Side-chain replacements in an antibody Fv modelled against a Brevundimonas phage tail assembly protein

The target was a phage tail assembly protein from Brevundimonas, possibly a single domain of it.

Target sequence: MSDTELQSGDDEAPAFERGVDDNGRAWVKVPLQRPLQRADNKYDHVIVRAPLGSDYQGTSLSAIHQADYNALCVVIPRITEPVIHKQDLQRMPSDDLAMISGEVVAFLYTRAQRRQLGLTE

Starting Fv, heavy (HC) and light (LC) variable domains: VH: QVQLVQSGAEVKKPGASVKVSCKASGYTFTDYFIGWFRQAPGQGLEWIGDILLSLDIENYNEIFKGKATMTADTSTNTAYMELSSLRSEDTAVYYCSRHWFFRPPDYWGQGTLVTVSS VL: DIQMTQRPDSLSASVGDRVTMSCKSSQSLYSSFLRVYLLTWYQQKPGQPPKLLIYWASRRASGVPDRFSGSGSGTDFTFTISSLQPEDIATYYCQNYNIGSITFGQGTKVEIK

Computed backbone of the complex, before any changes:
Amino acid sequence: MSDTELQSGDDEAPAFERGVDDNGRAWVKVPLQRPLQRADNKYDHVIVRAPLGSDYQGTSLSAIHQADYNALCVVIPRITEPVIHKQDLQRMPSDDLAMISGEVVAFLYTRAQRRQLGLTE
Amino acid sequence: QVQLVQSGAEVKKPGASVKVSCKASGYTFTDYFIGWFRQAPGQGLEWIGDILLSLDIENYNEIFKGKATMTADTSTNTAYMELSSLRSEDTAVYYCSRHWFFRPPDYWGQGTLVTVSS
Amino acid sequence: DIQMTQRPDSLSASVGDRVTMSCKSSQSLYSSFLRVYLLTWYQQKPGQPPKLLIYWASRRASGVPDRFSGSGSGTDFTFTISSLQPEDIATYYCQNYNIGSITFGQGTKVEIK
């Protein structure tokens, strides 16, 4: 009945669909436990895209690595489709927040992303 | 079904090395962390490190840097943890596990006893 | 690193008793973004790997009986077995999670009289 599966906890998390767009920008499709409501539309997932250097403006990579509230609230709206605003994050279940923020942090670790941001070993 | 199956028990002399394997099945191996832990007889659990292949991430507990080396073979879905320069206090059961960011290990291997004795 | 201290080291109780144990962290385990405490409880029976019971301080893992519960905030956490069963003989561990850092308490051994 619900757009979300039974909450089975951590035992059976499915693999997320991933890809690269025509410009070489990585993306991941993150299913939502609770659909995101936009006017008359419900979204049972969001697309999270690899942040560009400009998406980090106003925050720090260290803060994002630690899942800092303010840092993630700055970056997430810039890289999600549909756009996830701060107000949406405040109402979002912790399971959905963990999946989205895990993917944002994961993008910091990619070799391509580290090179784009000028990070060295 | 998610399953992590580890290699069998090992007996080693001080100064030797040991390589423990952890074969994963029932999920996409490269998409989750494999964590490594140990538990000395009668003691608690100690984190060694973890690895996430899809993102080329390796994290080591500072205590194990230079002592433990984690690798993997994606063609066999098998993770490995090698300990070098073994000492008697390295005698422990070694575990592998699976986790994701912000989520604790949810599946564990059966454990591998490594005994270091003269 | 965050240090985790459990109390008591061991306890003995009768079948049907309410059992409570504590875990204290050296720092707050709160994630303001996730709005949860990153604190986990495991059960480990002799000769077996750990089994996940509770994550995020109070969320019961799938298939875990509802007699197991967790609570707490800040640095102070409690794990409760509401009615101890014979199969609950085990050592219980708390664990914190930070990216690139996982630490455990020393464990609380539970025995049945």
């Amino acid at each position: 009945m619900s757009d979300t599966e039974l909450q089975s906890g951590d035992d059976e998390a499915p693999a997320f669909e991933r890809g690269v767009d025509d410009n070489g920008r990585a993306w991941v499709k993150v299913p939502l436990q609770r659909p995101l409501q936009r006017a008359d539309n419900k979204y049972d997932h969001v697309i999270v895209r690899a942040p560009l250097g400009s998406d980090y403006q106003g925050t720090s990579l260290s803060a994002i690595h630690q899942a800092d509230y303010n840092a993630l609230c700055v970056v997430i709206p810039r890289i999600t489709e549909p756009v996830i605003h701060k107000q949406d994050l405040q109402r979002m279940p912790s399971d959905d927040l963990a999946m989205i923020s895990g993917e944002v942090v994961a993008f910091l670790y990619t070799r391509a992303q580290r090179r784009q941001l000028g990070l060295t070993e | 079904q998610v399953q992590l199956v580890q290699s069998g028990a090992e007996v080693k002399k001080p100064g030797a090395s040991v390589k423990v394997s952890c074969k994963a099945s029932g999920y996409t191996f490269t998409d989750y962390f494999i964590g490594w832990f140990r538990q000395a007889p009668g003691q608690g659990l100690e984190w060694i490190g973890d690895i996430l292949l899809s993102l080329d991430i390796e994290n080591y507990n500072e205590i194990f840097k230079g002592k433990a080396t984690m690798t993997a073979d994606t063609s066999t879905n098998t993770a490995y943890m090698e300990l070098s320069s073994l000492r008697s206090e390295d005698t422990a059961v070694y575990y592998c596990s699976r986790h994701w960011f912000f989520r604790p290990p949810d599946y564990w291997g059966q454990g591998t006893l490594v005994t270091v004795s003269s | 690193d965050i240090q985790m201290t459990q109390r008591p080291d061991s306890l003995s109780a009768s079948v049907g008793d309410r059992v409570t144990m504590s875990c204290k962290s050296s720092q707050s385990l709160y994630s303001s973004f996730l709005r949860v405490y990153l604190l986990t409880w495991y059960q480990q029976k002799p000769g077996q790997p750990p089994k996940l019971l509770i994550y995020w301080a109070s969320r019961r893992a799938s298939g875990v009986p509802d007699r197991f519960s967790g609570s707490g905030s800040g640095t102070d956490f409690t794990f409760t077995i509401s009615s101890l069963q014979p199969e609950d003989i085990a050592t219980y561990y708390c664990q914190n999670y930070n990216i690139g850092s996982i630490t455990f308490g020393q464990g609380t051994k539970v025995e049945i009289k």

The site was mainly helical, spanning target His65 to Ile76 and Leu89 to Tyr109, with part of the N-terminal region alongside. Numbering is sequential along each chain, and residues without an HC or LC label belong to the target. All structures and binding effects were predicted rather than measured, so they are informed guesses. Each candidate was built on and compared with the baseline, the best design up to that point.

(1) HC p.Tyr32His + LC p.Phe33Lys ranked far lower and gave no reliable pose. HC Tyr32 had hydrogen-bonded to the Ala13 backbone, while LC Phe33 in CDR-L1 had nestled among Tyr69, Leu72, Ile76, Leu89, Leu97 and Ser101. Burying a charge in that largely hydrophobic pocket was probably costly, although neither replacement was tested alone.

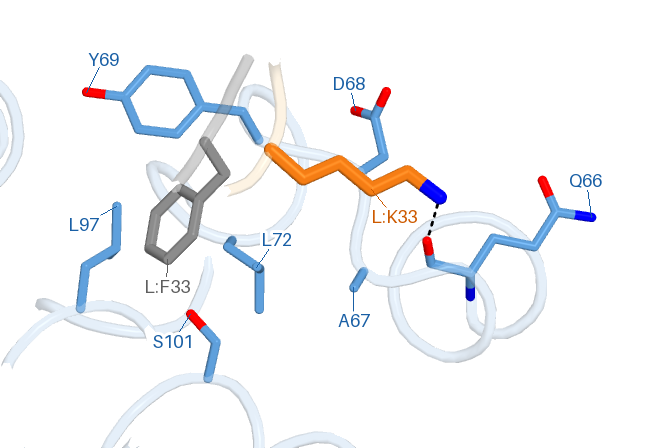
LC p.Phe33Lys near target Tyr69, Leu72 and Leu97, with the old side chain gray, the new one orange and target residues blue. The close-ups each come from a single predicted structure, whose polar contacts are dashed; the text follows the consensus of the predictions, so the two can differ.

(2) HC p.Ser54Arg left computed binding about level, and the baseline stood. The CDR-H2 serine had made no consistent contact, and the arginine merely brought a positive charge near that of Arg18.

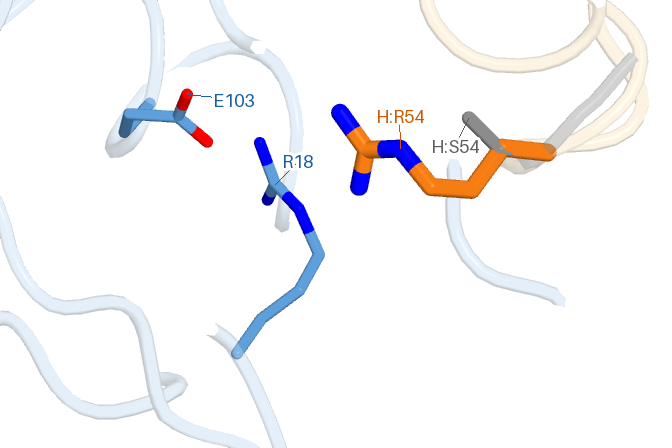
HC p.Ser54Arg with target Arg18 and Glu103.

(3) HC p.Leu55Ile also ranked about the same and was not kept. This CDR-H2 position traded packing on Ala106 for packing on Thr110. Elsewhere, HC Asp31 gained a salt bridge with Arg18 and HC Trp100 reached Gly102, without evident benefit.

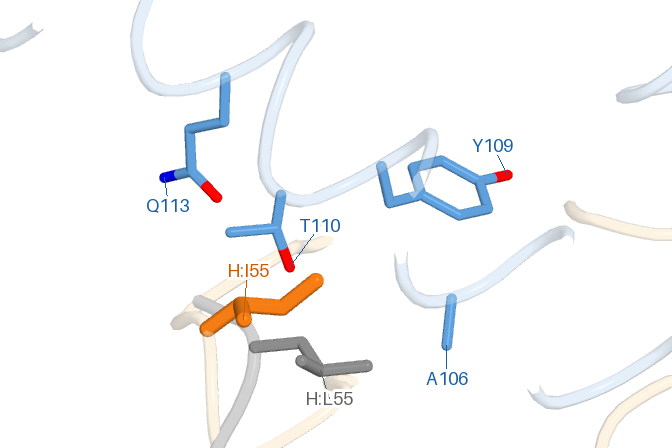
HC p.Leu55Ile with target Ala106, Tyr109 and Thr110.

(4) HC p.Arg103Leu + LC p.Phe33Leu was strongly disfavored by the calculation, and its placement was uncertain. HC Arg103 in CDR-H3 had paired with Asp95 and rested on Met99. Leucine could not supply that salt bridge and, at LC 33, may have underfilled the pocket. Either loss could have been responsible.

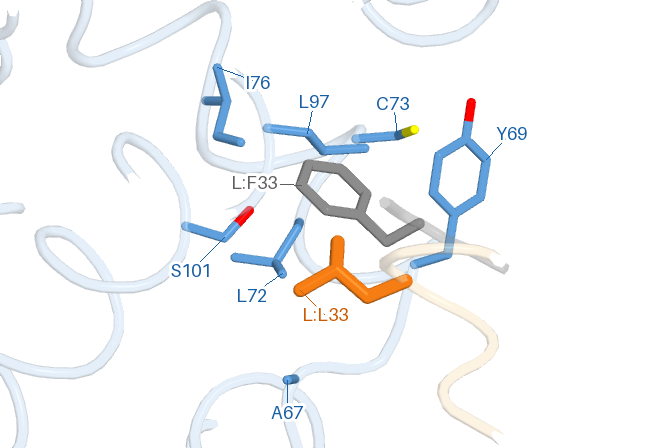
LC p.Phe33Leu with target Tyr69, Leu72, Ile76 and Leu97.

(5) With HC p.Tyr32Ile + HC p.Tyr107Lys + LC p.Arg35Phe, computed binding fell sharply and no dependable pose emerged. The tyrosines had respectively bonded to the Ala13 backbone and packed against Asp11. LC Arg35 had hydrogen-bonded to the backbone of Leu89, Q90 and Met92 at a helix end, where exposed carbonyls suit a positive donor. Phenylalanine offered no donor, one plausible cause among several.

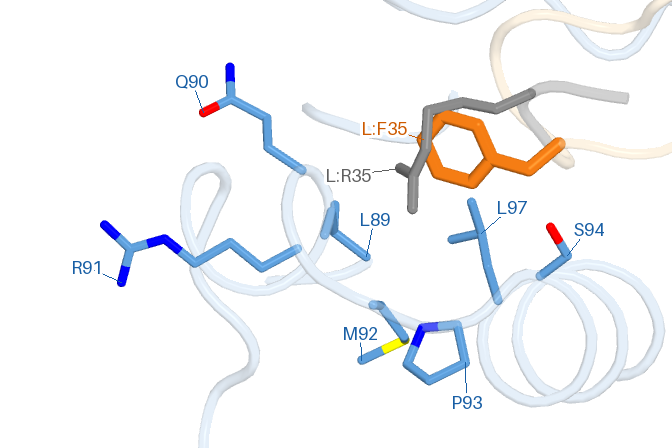
LC p.Arg35Phe with target Leu89, Gln90 and Met92.

(6) LC p.Ser31Asn strengthened the modelled interaction and entered the baseline. Serine had lacked a stable partner, whereas the longer amide reached the Ala67 backbone and formed a hydrogen bond. The pose shifted and LC Phe33 added Cys73 to its contacts, suggesting better seating of CDR-L1.

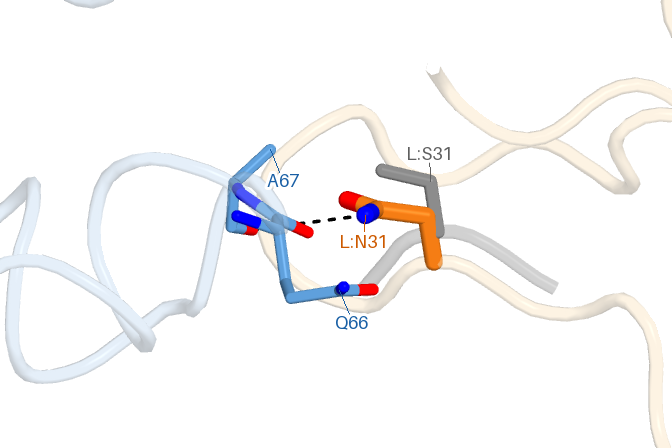
LC p.Ser31Asn with target Gln66 and Ala67.

(7) HC p.Leu55Phe + LC p.Trp56His + LC p.Ser62His was expected to reduce affinity greatly. HC Phe55 spread over Arg18, Ala106, Phe107 and Thr110, and LC His62 newly met Asp11. However, LC His56 only grazed Ser94 and Asp95, where the CDR-L2 tryptophan had covered both and Ala98. The pose moved, costing CDR-L1 its Ala67 and Ser94 hydrogen bonds and its Cys73 contact. These losses apparently outweighed the heavy-chain gains.

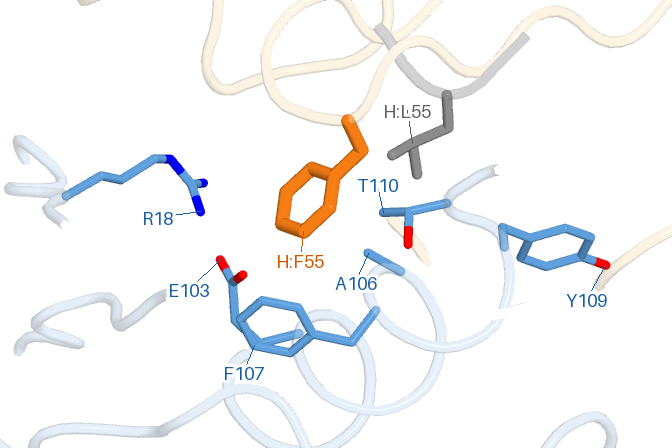
HC p.Leu55Phe with target Arg18, Ala106, Phe107 and Thr110.

(8) LC p.Phe33Ser + LC p.Ile99Asn ranked much lower, with no trustworthy pose. Polar side chains replaced both the pocket-filling ring and the CDR-L3 isoleucine that had leaned on His65. Lost hydrophobic burial was a likely explanation.

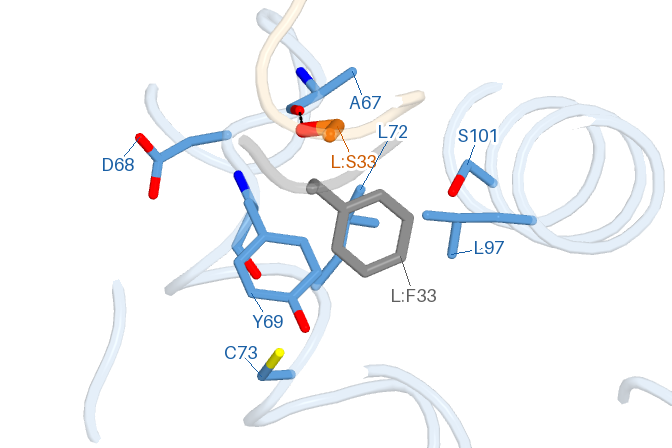
LC p.Phe33Ser with target Tyr69, Leu72, Cys73 and Leu97.

(9) The modelled interaction became far weaker with HC p.Phe29Ile + HC p.Glu58Ile + LC p.Gly100Thr. Neither heavy-chain position engaged the target before or after, and LC Thr100 only brushed His65. The pose shifted and HC Phe101 lost Tyr109, but the contacts did not explain so large a drop.

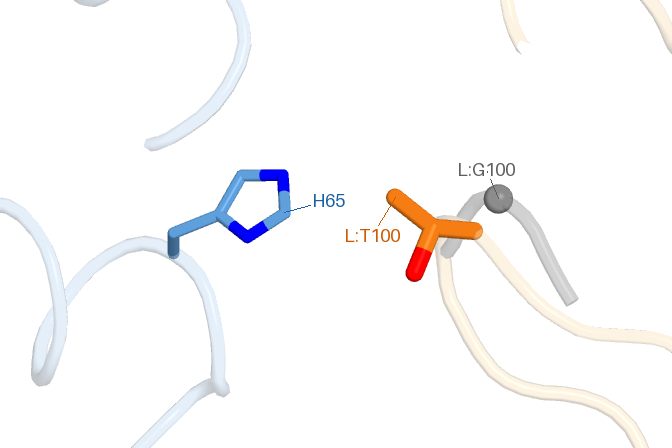
LC p.Gly100Thr with target His65.

(10) HC p.Phe101Met lowered computed binding. The CDR-H3 ring had lain along Gly102, Val105, Ala106 and Tyr109. In a different pose, methionine packed on His65, Val105 and Tyr109, and its backbone bonded to Tyr109. A flat ring presumably fitted the helix surface at the small Gly102 and Ala106 better than a flexible chain.

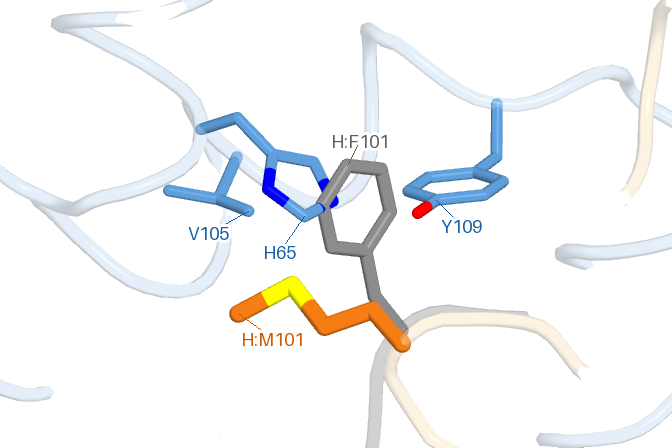
HC p.Phe101Met with target His65, Val105 and Tyr109, the old binder overlaid on the new pose.

(11) HC p.Phe102Val + LC p.Leu34Phe was heavily disfavored in the calculation and could not be placed with confidence. HC Phe102 had covered Ala67, Ser101, Gly102 and Val105. LC Leu34 had packed on Leu97 and Ala98, its backbone bonding to Ser94. Valine may have left a gap, or the new ring may have crowded the helix.

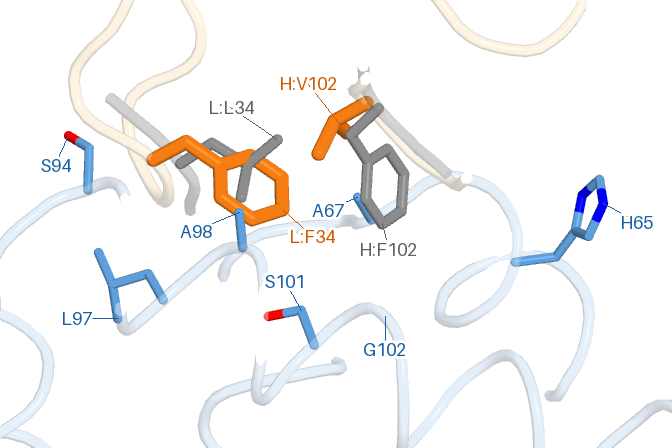
LC p.Leu34Phe and HC p.Phe102Val with target Ala67, Leu97, Ala98 and Gly102.

(12) HC p.Ile57Tyr + HC p.Trp100Tyr was expected to enhance affinity, and both were carried forward. HC Tyr57 kept the packing on Tyr109. HC Trp100 had rested on Ala106, whereas HC Tyr100 packed on Phe16 and Met99 and hydrogen-bonded to Glu103 and the Met99 backbone. A ring with a hydroxyl seemed suited to this mixed surface, though its contribution was not isolated. HC Asp31 gained the Arg18 salt bridge, while LC Asn31 lost its Ala67 bond.

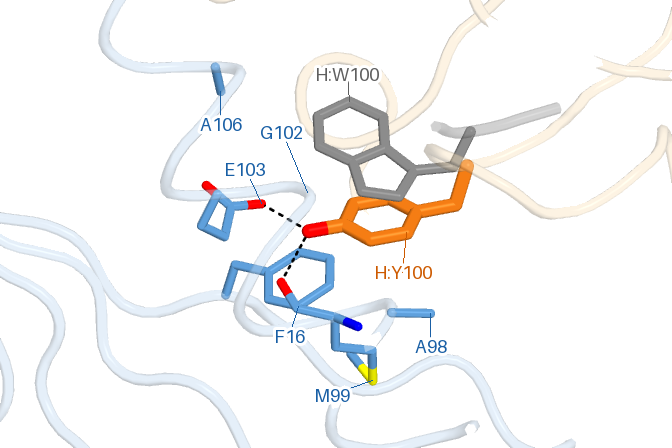
HC p.Trp100Tyr with target Phe16, Met99, Glu103 and Ala106.

(13) LC p.Tyr55Ile made little difference to computed binding and was not adopted. The framework tyrosine had only skimmed Asp95, so little was lost when isoleucine made no lasting contact.

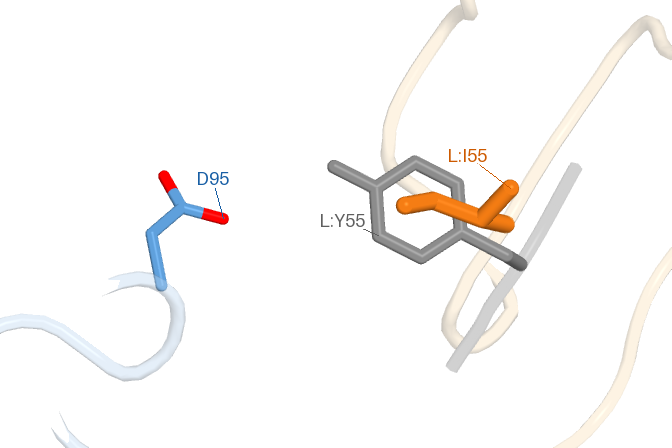
LC p.Tyr55Ile with target Asp95.

(14) HC p.Ser54Arg + HC p.Asp56Gly + LC p.Gly100Thr ranked higher and became the baseline. HC Arg54 still lay near the like charge of Arg18, but now packed against it and formed a salt bridge with Glu103. HC Gly56 gave up a marginal Tyr109 contact, LC Thr100 grazed His65, and LC Asn31 regained its Ala67 bond. Since the arginine had been neutral in candidate 2, any benefit from it probably depended on its surroundings, perhaps the loop freedom afforded by glycine or the tyrosines added earlier.

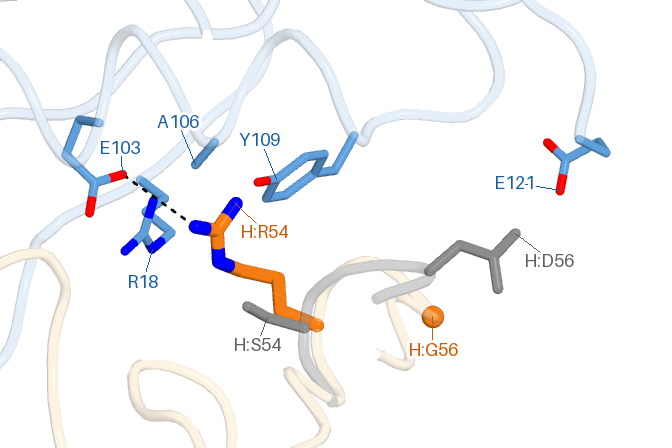
HC p.Ser54Arg and HC p.Asp56Gly with target Arg18, Glu103 and Tyr109.

(15) HC p.Arg54Leu + LC p.Arg35Ser greatly weakened the modelled interaction. HC Leu54 still packed on Arg18 but could not pair with Glu103, and the short LC Ser35 lost the backbone bonds to Leu89 and Met92. Contacts with Ala67, Cys73 and Ala98 also lapsed at LC Asn31, LC Phe33 and HC Phe102, respectively. The cost could not be divided between the arginines.

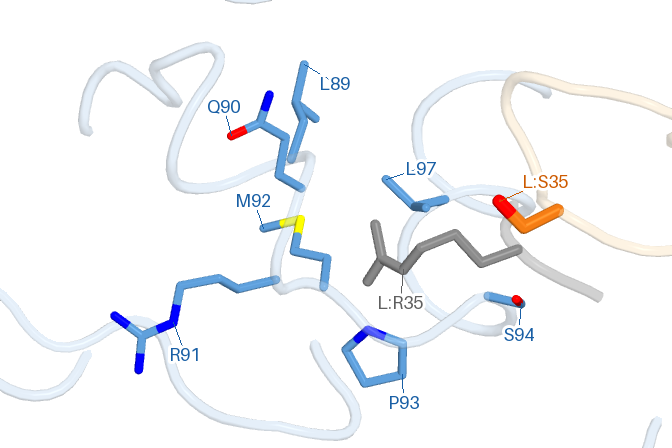
LC p.Arg35Ser with target Leu89, Met92 and Ser94.

(16) Computed binding dropped steeply with HC p.Tyr32Asp + LC p.Phe33Gly + LC p.Leu34Gln. HC Asp32 lost the Ala13 packing, and LC Gly33 vacated the pocket, making only a backbone bond with Ala67. LC Gln34 kept the leucine's contacts and added hydrogen bonds to Ser101 and the Ala98 backbone. CDR-L1 gained further bonds to Gln66 and Tyr69, but the heavy chain lost its Phe16 packing and Asp95 salt bridge. The added hydrogen bonds apparently could not offset these losses.

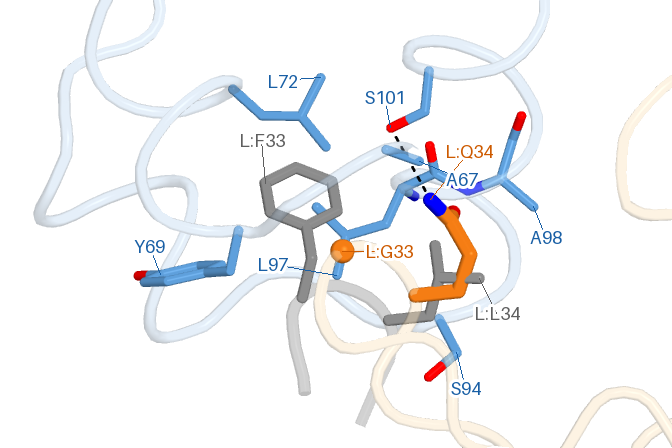
LC p.Phe33Gly and LC p.Leu34Gln with target Ala67, Tyr69, Ala98 and Ser101.

Candidate 14 was the best overall, ranking far above the start with a confidently predicted interface. It carried HC p.Ser54Arg + HC p.Asp56Gly + HC p.Ile57Tyr + HC p.Trp100Tyr + LC p.Ser31Asn + LC p.Gly100Thr.

Final sequence: VH: QVQLVQSGAEVKKPGASVKVSCKASGYTFTDYFIGWFRQAPGQGLEWIGDILLRLGYENYNEIFKGKATMTADTSTNTAYMELSSLRSEDTAVYYCSRHYFFRPPDYWGQGTLVTVSS VL: DIQMTQRPDSLSASVGDRVTMSCKSSQSLYNSFLRVYLLTWYQQKPGQPPKLLIYWASRRASGVPDRFSGSGSGTDFTFTISSLQPEDIATYYCQNYNITSITFGQGTKVEIK

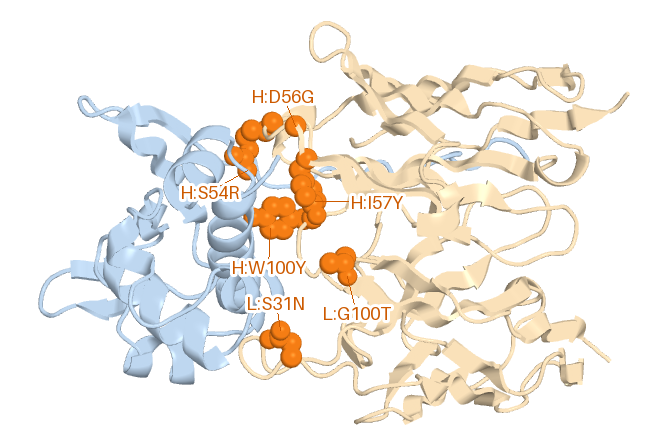
The final complex, with the target pale blue, the binder pale orange and side chains differing from the start as orange spheres.

The predictions favored an aromatic core: LC Phe33 in the Tyr69/Leu72/Leu97 pocket, HC Phe101 and HC Phe102 along the helix around Gly102, and LC Trp56 beside LC Leu34 over Ala98. Around it, they favored hydrogen-bond donors with enough reach, namely LC Asn31 for the Ala67 backbone, LC Arg35 for the Leu89 and Met92 backbone, and HC Tyr100 for Met99 and Glu103. The preferred design also matched charges, setting HC Arg54 against Glu103, HC Arg103 and LC Arg59 against Asp95, and HC Asp31 against Arg18. Conservative change at HC 55 and loss of the LC 55 ring were tolerated. The calculations argued against shrinking the core rings, putting polar groups in the pocket or removing the interface arginines, although only the case for HC Phe101 among these rested on a lone replacement.